An arginine on one strand of the target, a YopX protein domain-containing protein from Clostridium, placed a positive charge beside a patch of hydrophobic side chains. A 75-residue minibinder was designed against this site. All structures here were computed, so every effect on binding is a prediction rather than a measurement.

Target sequence: MKSNIFAIYKGKEYPAGISADGRFVLRSDDENDMNYGFTNNTGINRTVKCFKYVLKSELDEVYRKNTKAEYCGYEFGVVDEFENMLLIYAMSGDYRIWLQLGMECVDKGIYQKWVEKKDVIVKVDKEVL

Starting binder: DEIKELFKLDLEFQSLMELVNKLLKTIKSKKIRKILKELKRAVFIFLMGSSKNINKILKEVQKIIKKIKEAYESQ

Computed backbone of the complex, before any changes:
Amino acid sequence: MKSNIFAIYKGKEYPAGISADGRFVLRSDDENDMNYGFTNNTGINRTVKCFKYVLKSELDEVYRKNTKAEYCGYEFGVVDEFENMLLIYAMSGDYRIWLQLGMECVDKGIYQKWVEKKDVIVKVDKEVL
Amino acid sequence: DEIKELFKLDLEFQSLMELVNKLLKTIKSKKIRKILKELKRAVFIFLMGSSKNINKILKEVQKIIKKIKEAYESQ
Repeated sequence: MKSNIFAIYKGKEYPAGISADGRFVLRSDDENDMNYGFTNNTGINRTVKCFKYVLKSELDEVYRKNTKAEYCGYEFGVVDEFENMLLIYAMSGDYRIWLQLGMECVDKGIYQKWVEKKDVIVKVDKEVL
Repeated sequence: DEIKELFKLDLEFQSLMELVNKLLKTIKSKKIRKILKELKRAVFIFLMGSSKNINKILKEVQKIIKKIKEAYESQ
């Protein structure tokens, strides 16, 4: 699952994350960032070259890029993508409608379906954190 | 052994989801599995849900991890 959180730190956008203890972490594949307080990522779960824990107050902005898809007249979130398909989901609304659209319940109150990209209208919203 | 990684609270939520899914394949305790399913739902809501509730979900995740730790240490 790919992170959709980003932060502006000293004028530059970084992919970001939040750890379970609530700290913000910036991720970078630019080795030059290690000259500016980023730590070399030598961990076993390494996906980027370096990282930096920061306070929210040090960030110019932190936001989520939310992908939404309109399908059959209803708006859904997008949780995954593969080739010409999108995995749409709903966590609210009328479950009877979701079932009629052929969506499957994958957890209490959460419905999903793989749909073709040609059958949806996609938009990306910026949600400031 | 691997479940102890949850207790460090230093995993980003994407990594936390991966660990929870792995633990649900290996942990046999019905009590711990039930709490792991609660954690999985909370982590999913954090990753995919509205940011208006992000601090509330963060606190809930920490609480659920504490429940898992207490259940693990009591067996």

That arginine, target R27, formed a salt bridge with binder E12. Nearby, binder L9, L11 and F13 made backbone hydrogen bonds to target D21, A20 and I18. Binder F44, F46, L47 and M48, on the third helix, lay against target M1, I18, V79, Y89, M91 and I110. This design was the first template, the running best from which each variant was made and against which it was judged.

E12K/I45M/L47E gave a large predicted loss, and no reliable bound arrangement emerged. Lysine reversed the charge facing target R27, while glutamate replaced a leucine resting on target M1. Either mismatch could have contributed, though neither was isolated.

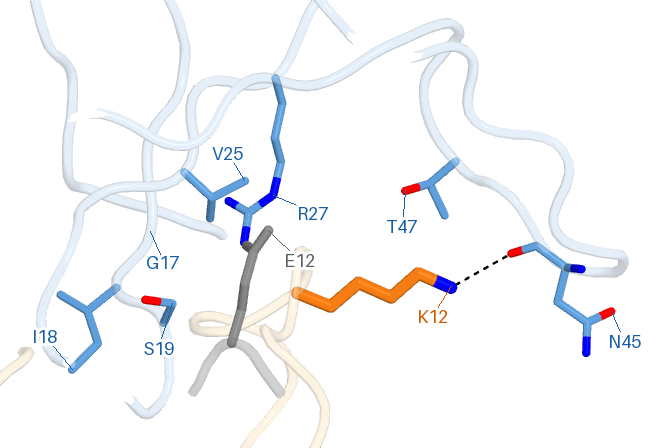
E12K near target V25 and R27, with the old side chain gray, the new one orange and target residues blue. Only one of the repeated predictions is pictured each time, with dashes for its possible hydrogen bonds; the text counts only contacts that most of the models share.

With L11A/Q14H/L16Q, the modelled interaction got much weaker and the binder's placement became uncertain. Binder L11 had bonded to target A20 through its backbone, Q14 had touched target S3, and L16 had only grazed the surface. These contacts did not single out a cause.

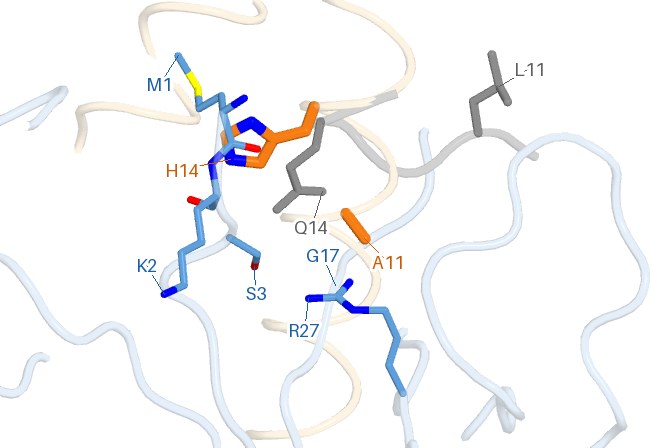
Q14H and L11A, overlaid on the template's pose, near target S3, G17 and R27.

D10E/L11F/F44Y was a far poorer predicted binder, with no dependable pose. It enlarged neighbouring loop residues and added a hydroxyl to the ring lying against target M91 and I110. Crowding or misplaced polarity may have been responsible.

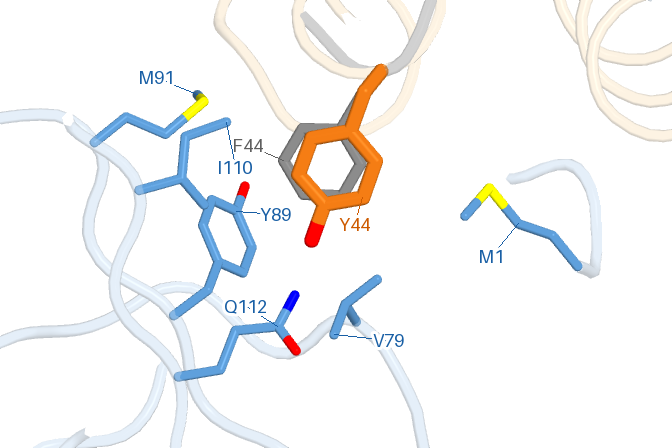
F44Y, overlaid on the template's pose, among target V79, Y89, M91 and I110.

R41F/S51M/L58T left predicted binding about the same and was not kept. Binder F41 traded a hydrogen bond to target K108 for packing against D107 and I110. Binder M51 reached target Y63 and R64, but T58 drew back from target A20 and G22, so gains and losses may have cancelled.

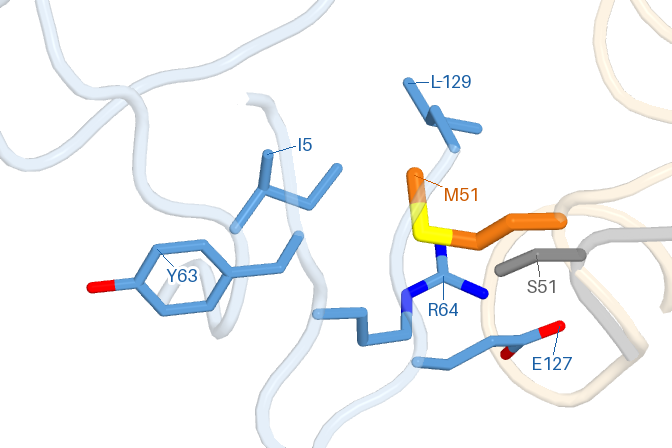
S51M beside target Y63, R64, E127 and L129.

E12D/F13P/R41K was predicted to diminish binding sharply, and the binder could not be placed with confidence. Aspartate shortened the acid reaching for target R27, and lysine replaced the arginine bonded to target K108. Proline, which lacks an amide hydrogen, may also have disturbed backbone pairing with target I18.

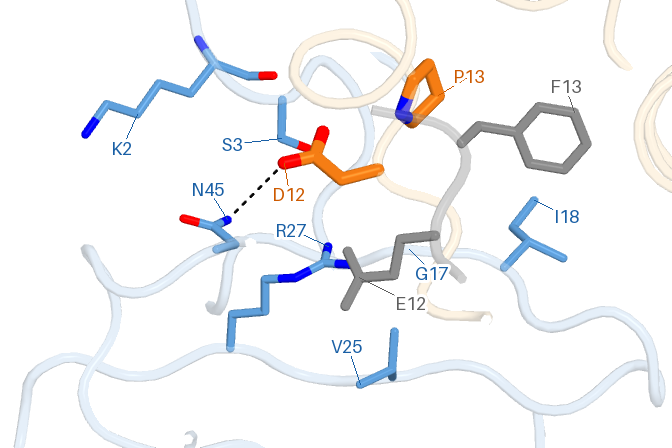
E12D and F13P near target I18, V25 and R27.

F44Y alone brought a large predicted loss. The ring left target M91 and I110 for M1 and V79, hydrogen bonding to the V79 backbone. The binder shifted, and its L9 lost hold of target A20 and D21. The hydroxyl seemingly suited the original hydrophobic patch poorly.

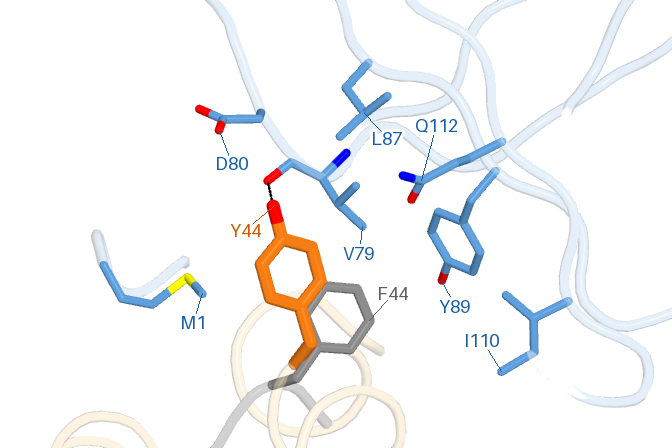
F44Y with target M1, V79, Y89 and I110.

L9F made no appreciable difference to predicted binding, and the template stayed. Phenylalanine kept leucine's packing against target A20 and D21 and its backbone bond to D21, so the ring apparently added nothing useful.

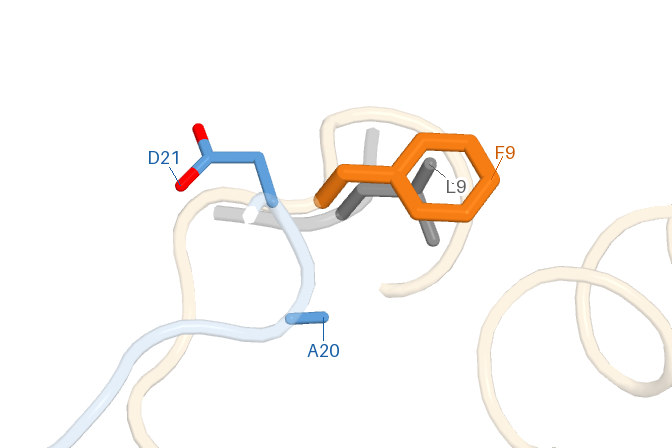
L9F beside target A20 and D21.

E12N made the modelled interaction weaker. The shorter, neutral asparagine lost both the salt bridge to target R27 and the packing against V25. This isolated change suggested that glutamate's charge, its reach or both mattered.

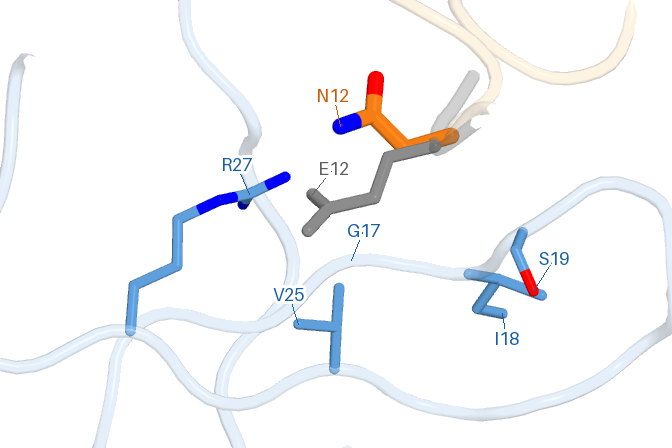
E12N near target I18, S19, V25 and R27.

M48F produced a predicted gain and became the template. Phenylalanine retained the contacts with target V79 and Y89, and binder F44 now reached V79 too. At target M1, binder E18 gained a hydrogen bond while L47 lost its packing. A rigid ring probably fitted this hydrophobic surface better than flexible methionine.

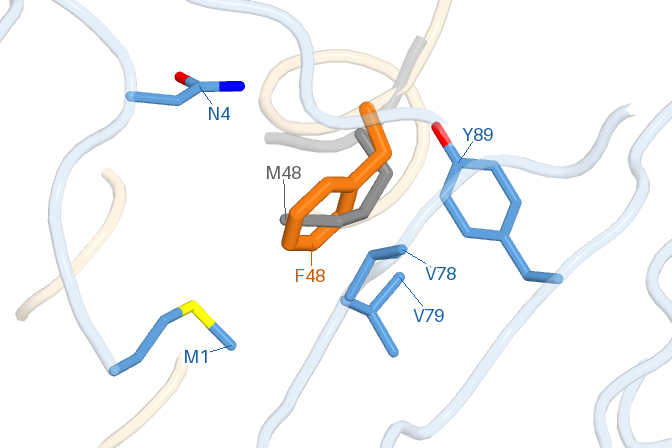
M48F among target M1, V79 and Y89.

With K40R, predicted binding held level, and the change was set aside. Neither lysine nor arginine made a lasting contact with the target.

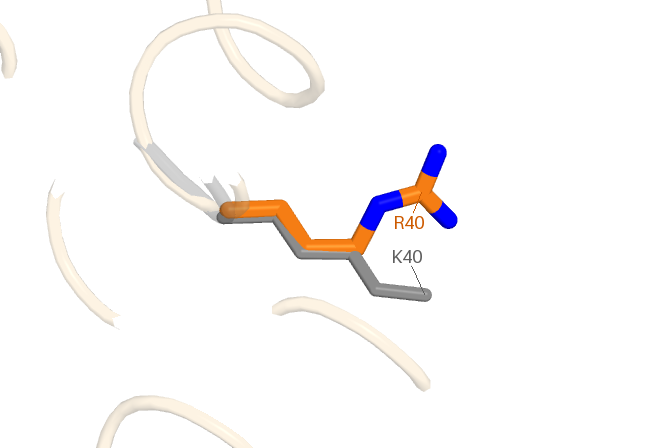
K40R, with no target residue close enough to be drawn.

F13W was a much poorer predicted binder. Tryptophan kept the backbone pairing with target I18, added hydrogen bonds to I18 and S19, and moved its packing from A20 to I18. The contacts did not explain so large a loss.

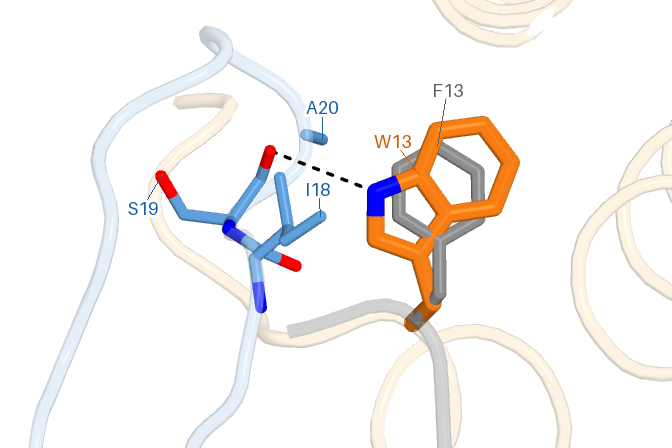
F13W beside target I18, S19 and A20.

S51I left the modelled interaction essentially unchanged and was not adopted. Isoleucine gave up serine's side-chain bond to target E127 but spread across Y63, R64 and L129. Losses elsewhere, including a salt bridge from binder R41 to target D107, may have offset the extra packing.

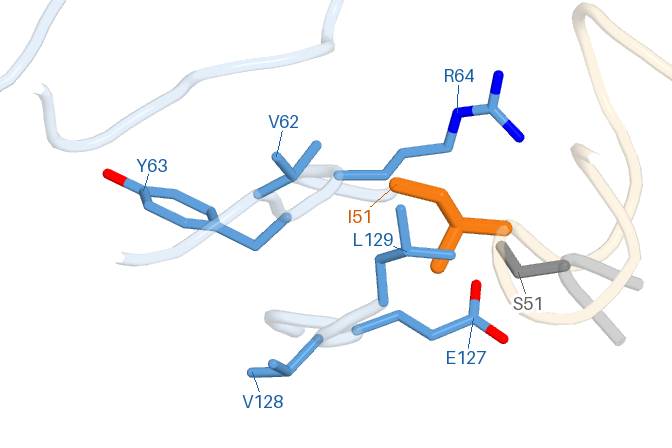
S51I among target Y63, R64, E127 and L129.

E12I/L47K/I54V caused a steep predicted loss, leaving no trustworthy pose. It removed the acid paired with target R27, put a positive charge near target R64 and trimmed a side chain touching target L129. The missing acid was a plausible contributor, given E12N.

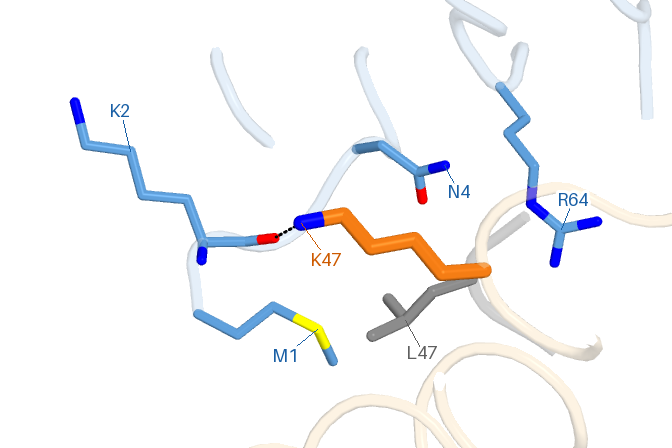
L47K near target M1, N4 and R64.

L9G/S15D/K40R was predicted to boost binding greatly and became the template. Where serine had merely brushed target R46, binder D15 formed a salt bridge with R27, packed against N45 and R46, and hydrogen bonded to T47. Binder D10 and L11 also engaged that target loop. Binder G9 bonded to the backbone of target A20 and D21, while R40 remained unengaged. A second acid at this basic patch seemed the likeliest explanation, although S15D was never tested alone.

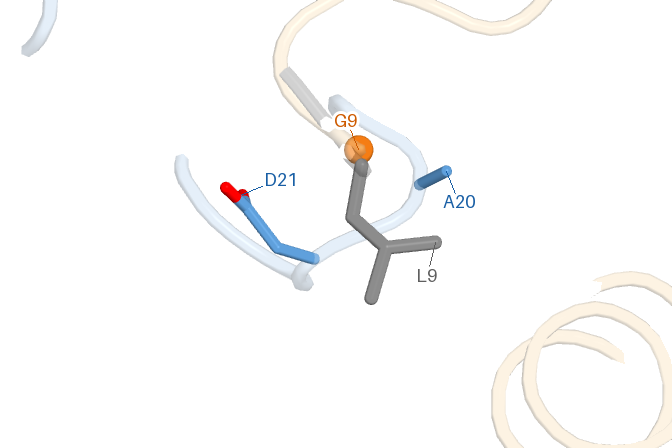
L9G beside target A20 and D21.

After S51Y/I54Y/Q62F, the modelled interaction was far weaker. Binder Y51 touched target L129 but lacked serine's hydrogen bonds to R64 and E127. Binder Y54 lost target L129, and F62 lost the bond to target A20. The aromatic rings may have been too bulky for these positions.

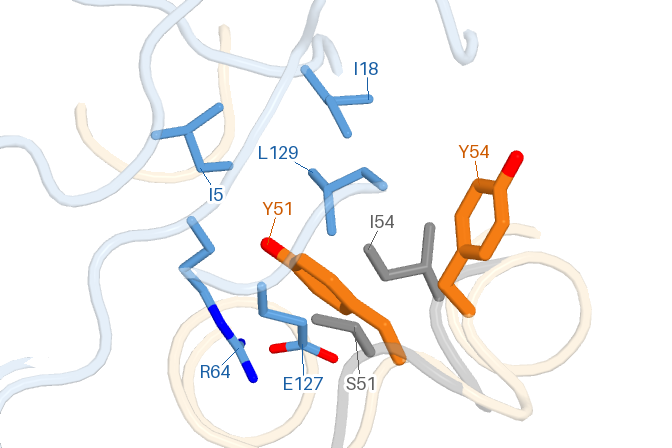
S51Y and I54Y near target R64, E127 and L129.

E2Q/M17R/S51I was a better predicted binder and was carried forward as the template. Binder Q2 gained a hydrogen bond to target N45, R17 eased away from target M1, and I51 rested against target E127 and L129. Since S51I had been neutral earlier, the gain may have depended on the other changes or the newer template.

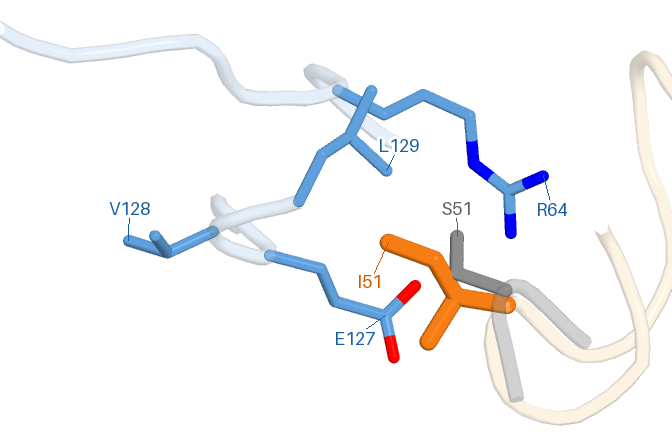
S51I with target R64, E127 and L129.

Q2A/F46Y/Q62L led to a large predicted loss. Alanine and leucine could not supply the glutamines' hydrogen bonds to target N45 and A20. Binder Y46 kept phenylalanine's contacts but brought a hydroxyl to the ring lying on target I18. Any of these could have contributed.

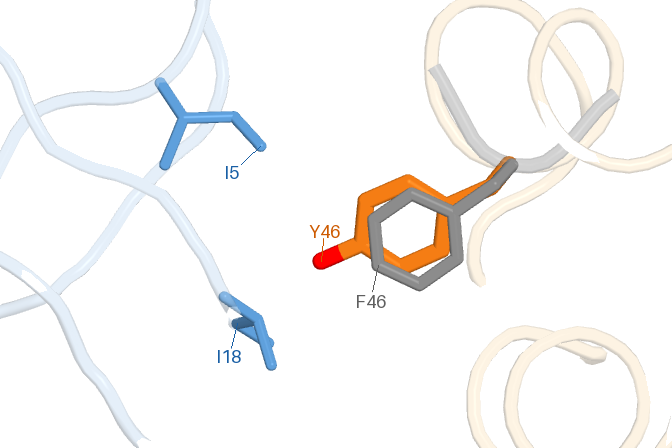
F46Y beside target I5 and I18.

G9K/R17Y/G49L was expected to diminish binding severely. Binder K9 lost glycine's backbone bond to target A20, and binder Q2 and L11 let go of target N45. New packing by binder Y17 on target M1 and binder L49 on target M91 apparently did not compensate.

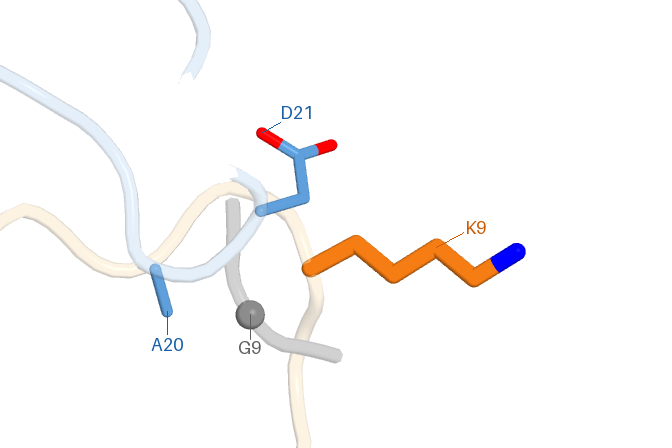
G9K next to target A20 and D21.

E12Y/F44V/F48M made the modelled interaction much weaker. Tyrosine forfeited the salt bridges to target R27 and R46, valine no longer reached target V79 or I110, and methionine undid the earlier change at binder position 48. The binder moved, and its G9 lost the backbone bonds to target A20 and D21.

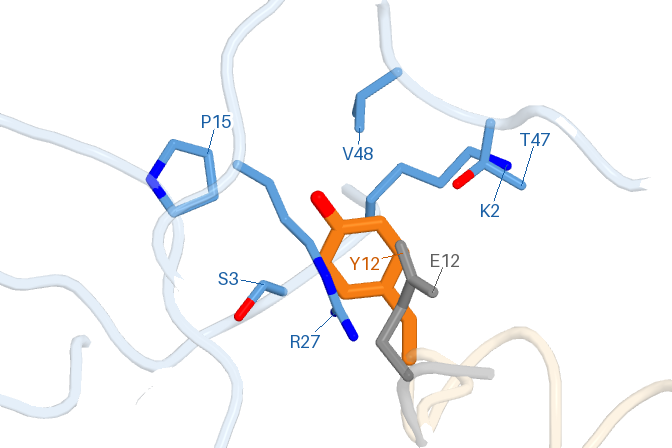
E12Y near target K2, S3, R27 and V48, with the template overlaid on the variant's pose.

The best design overall carried E2Q/L9G/S15D/M17R/K40R/M48F/S51I. It was a far better predicted binder than the start, with a confidently modelled interface in which binder R40 now formed a salt bridge with target D107.

Final binder: DQIKELFKGDLEFQDLRELVNKLLKTIKSKKIRKILKELRRAVFIFLFGSIKNINKILKEVQKIIKKIKEAYESQ

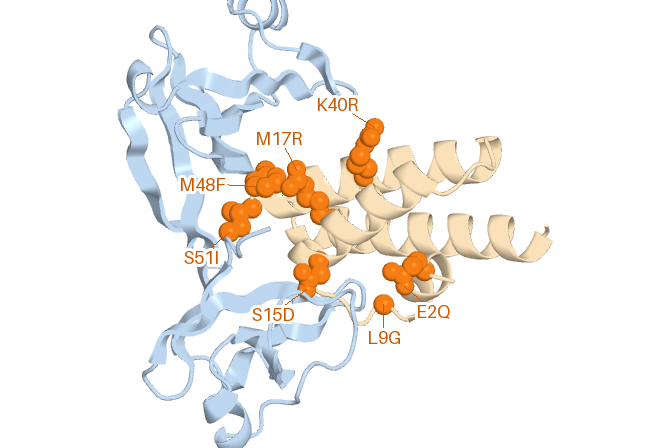
The whole final complex, with the target pale blue, the binder pale orange and side chains that differ from the start as orange spheres.

The predictions favored acids facing target R27 and R46: glutamate at binder position 12 and, on less direct evidence, aspartate at 15. Alongside them, binder positions 9, 11 and 13 paired with the backbone of target I18 to D21, which needed no large side chain at 9. The hydrophobic surface of target V79, Y89, M91 and I110 was best served by phenylalanine at binder positions 44 and 48. Binder F46 against target I18, and the hydrogen-bonding glutamines at binder positions 2 and 62, also belonged to the favored interface, though they were only tested in combinations. Binder position 51 accepted serine, methionine or isoleucine.

The predictions argued against replacing binder E12, adding a hydroxyl to F44 or enlarging F13 to tryptophan. More tentatively, because other changes came with them, they disfavored a charge at binder position 47, leucine in place of G49, and aromatic rings across positions 51, 54 and 62.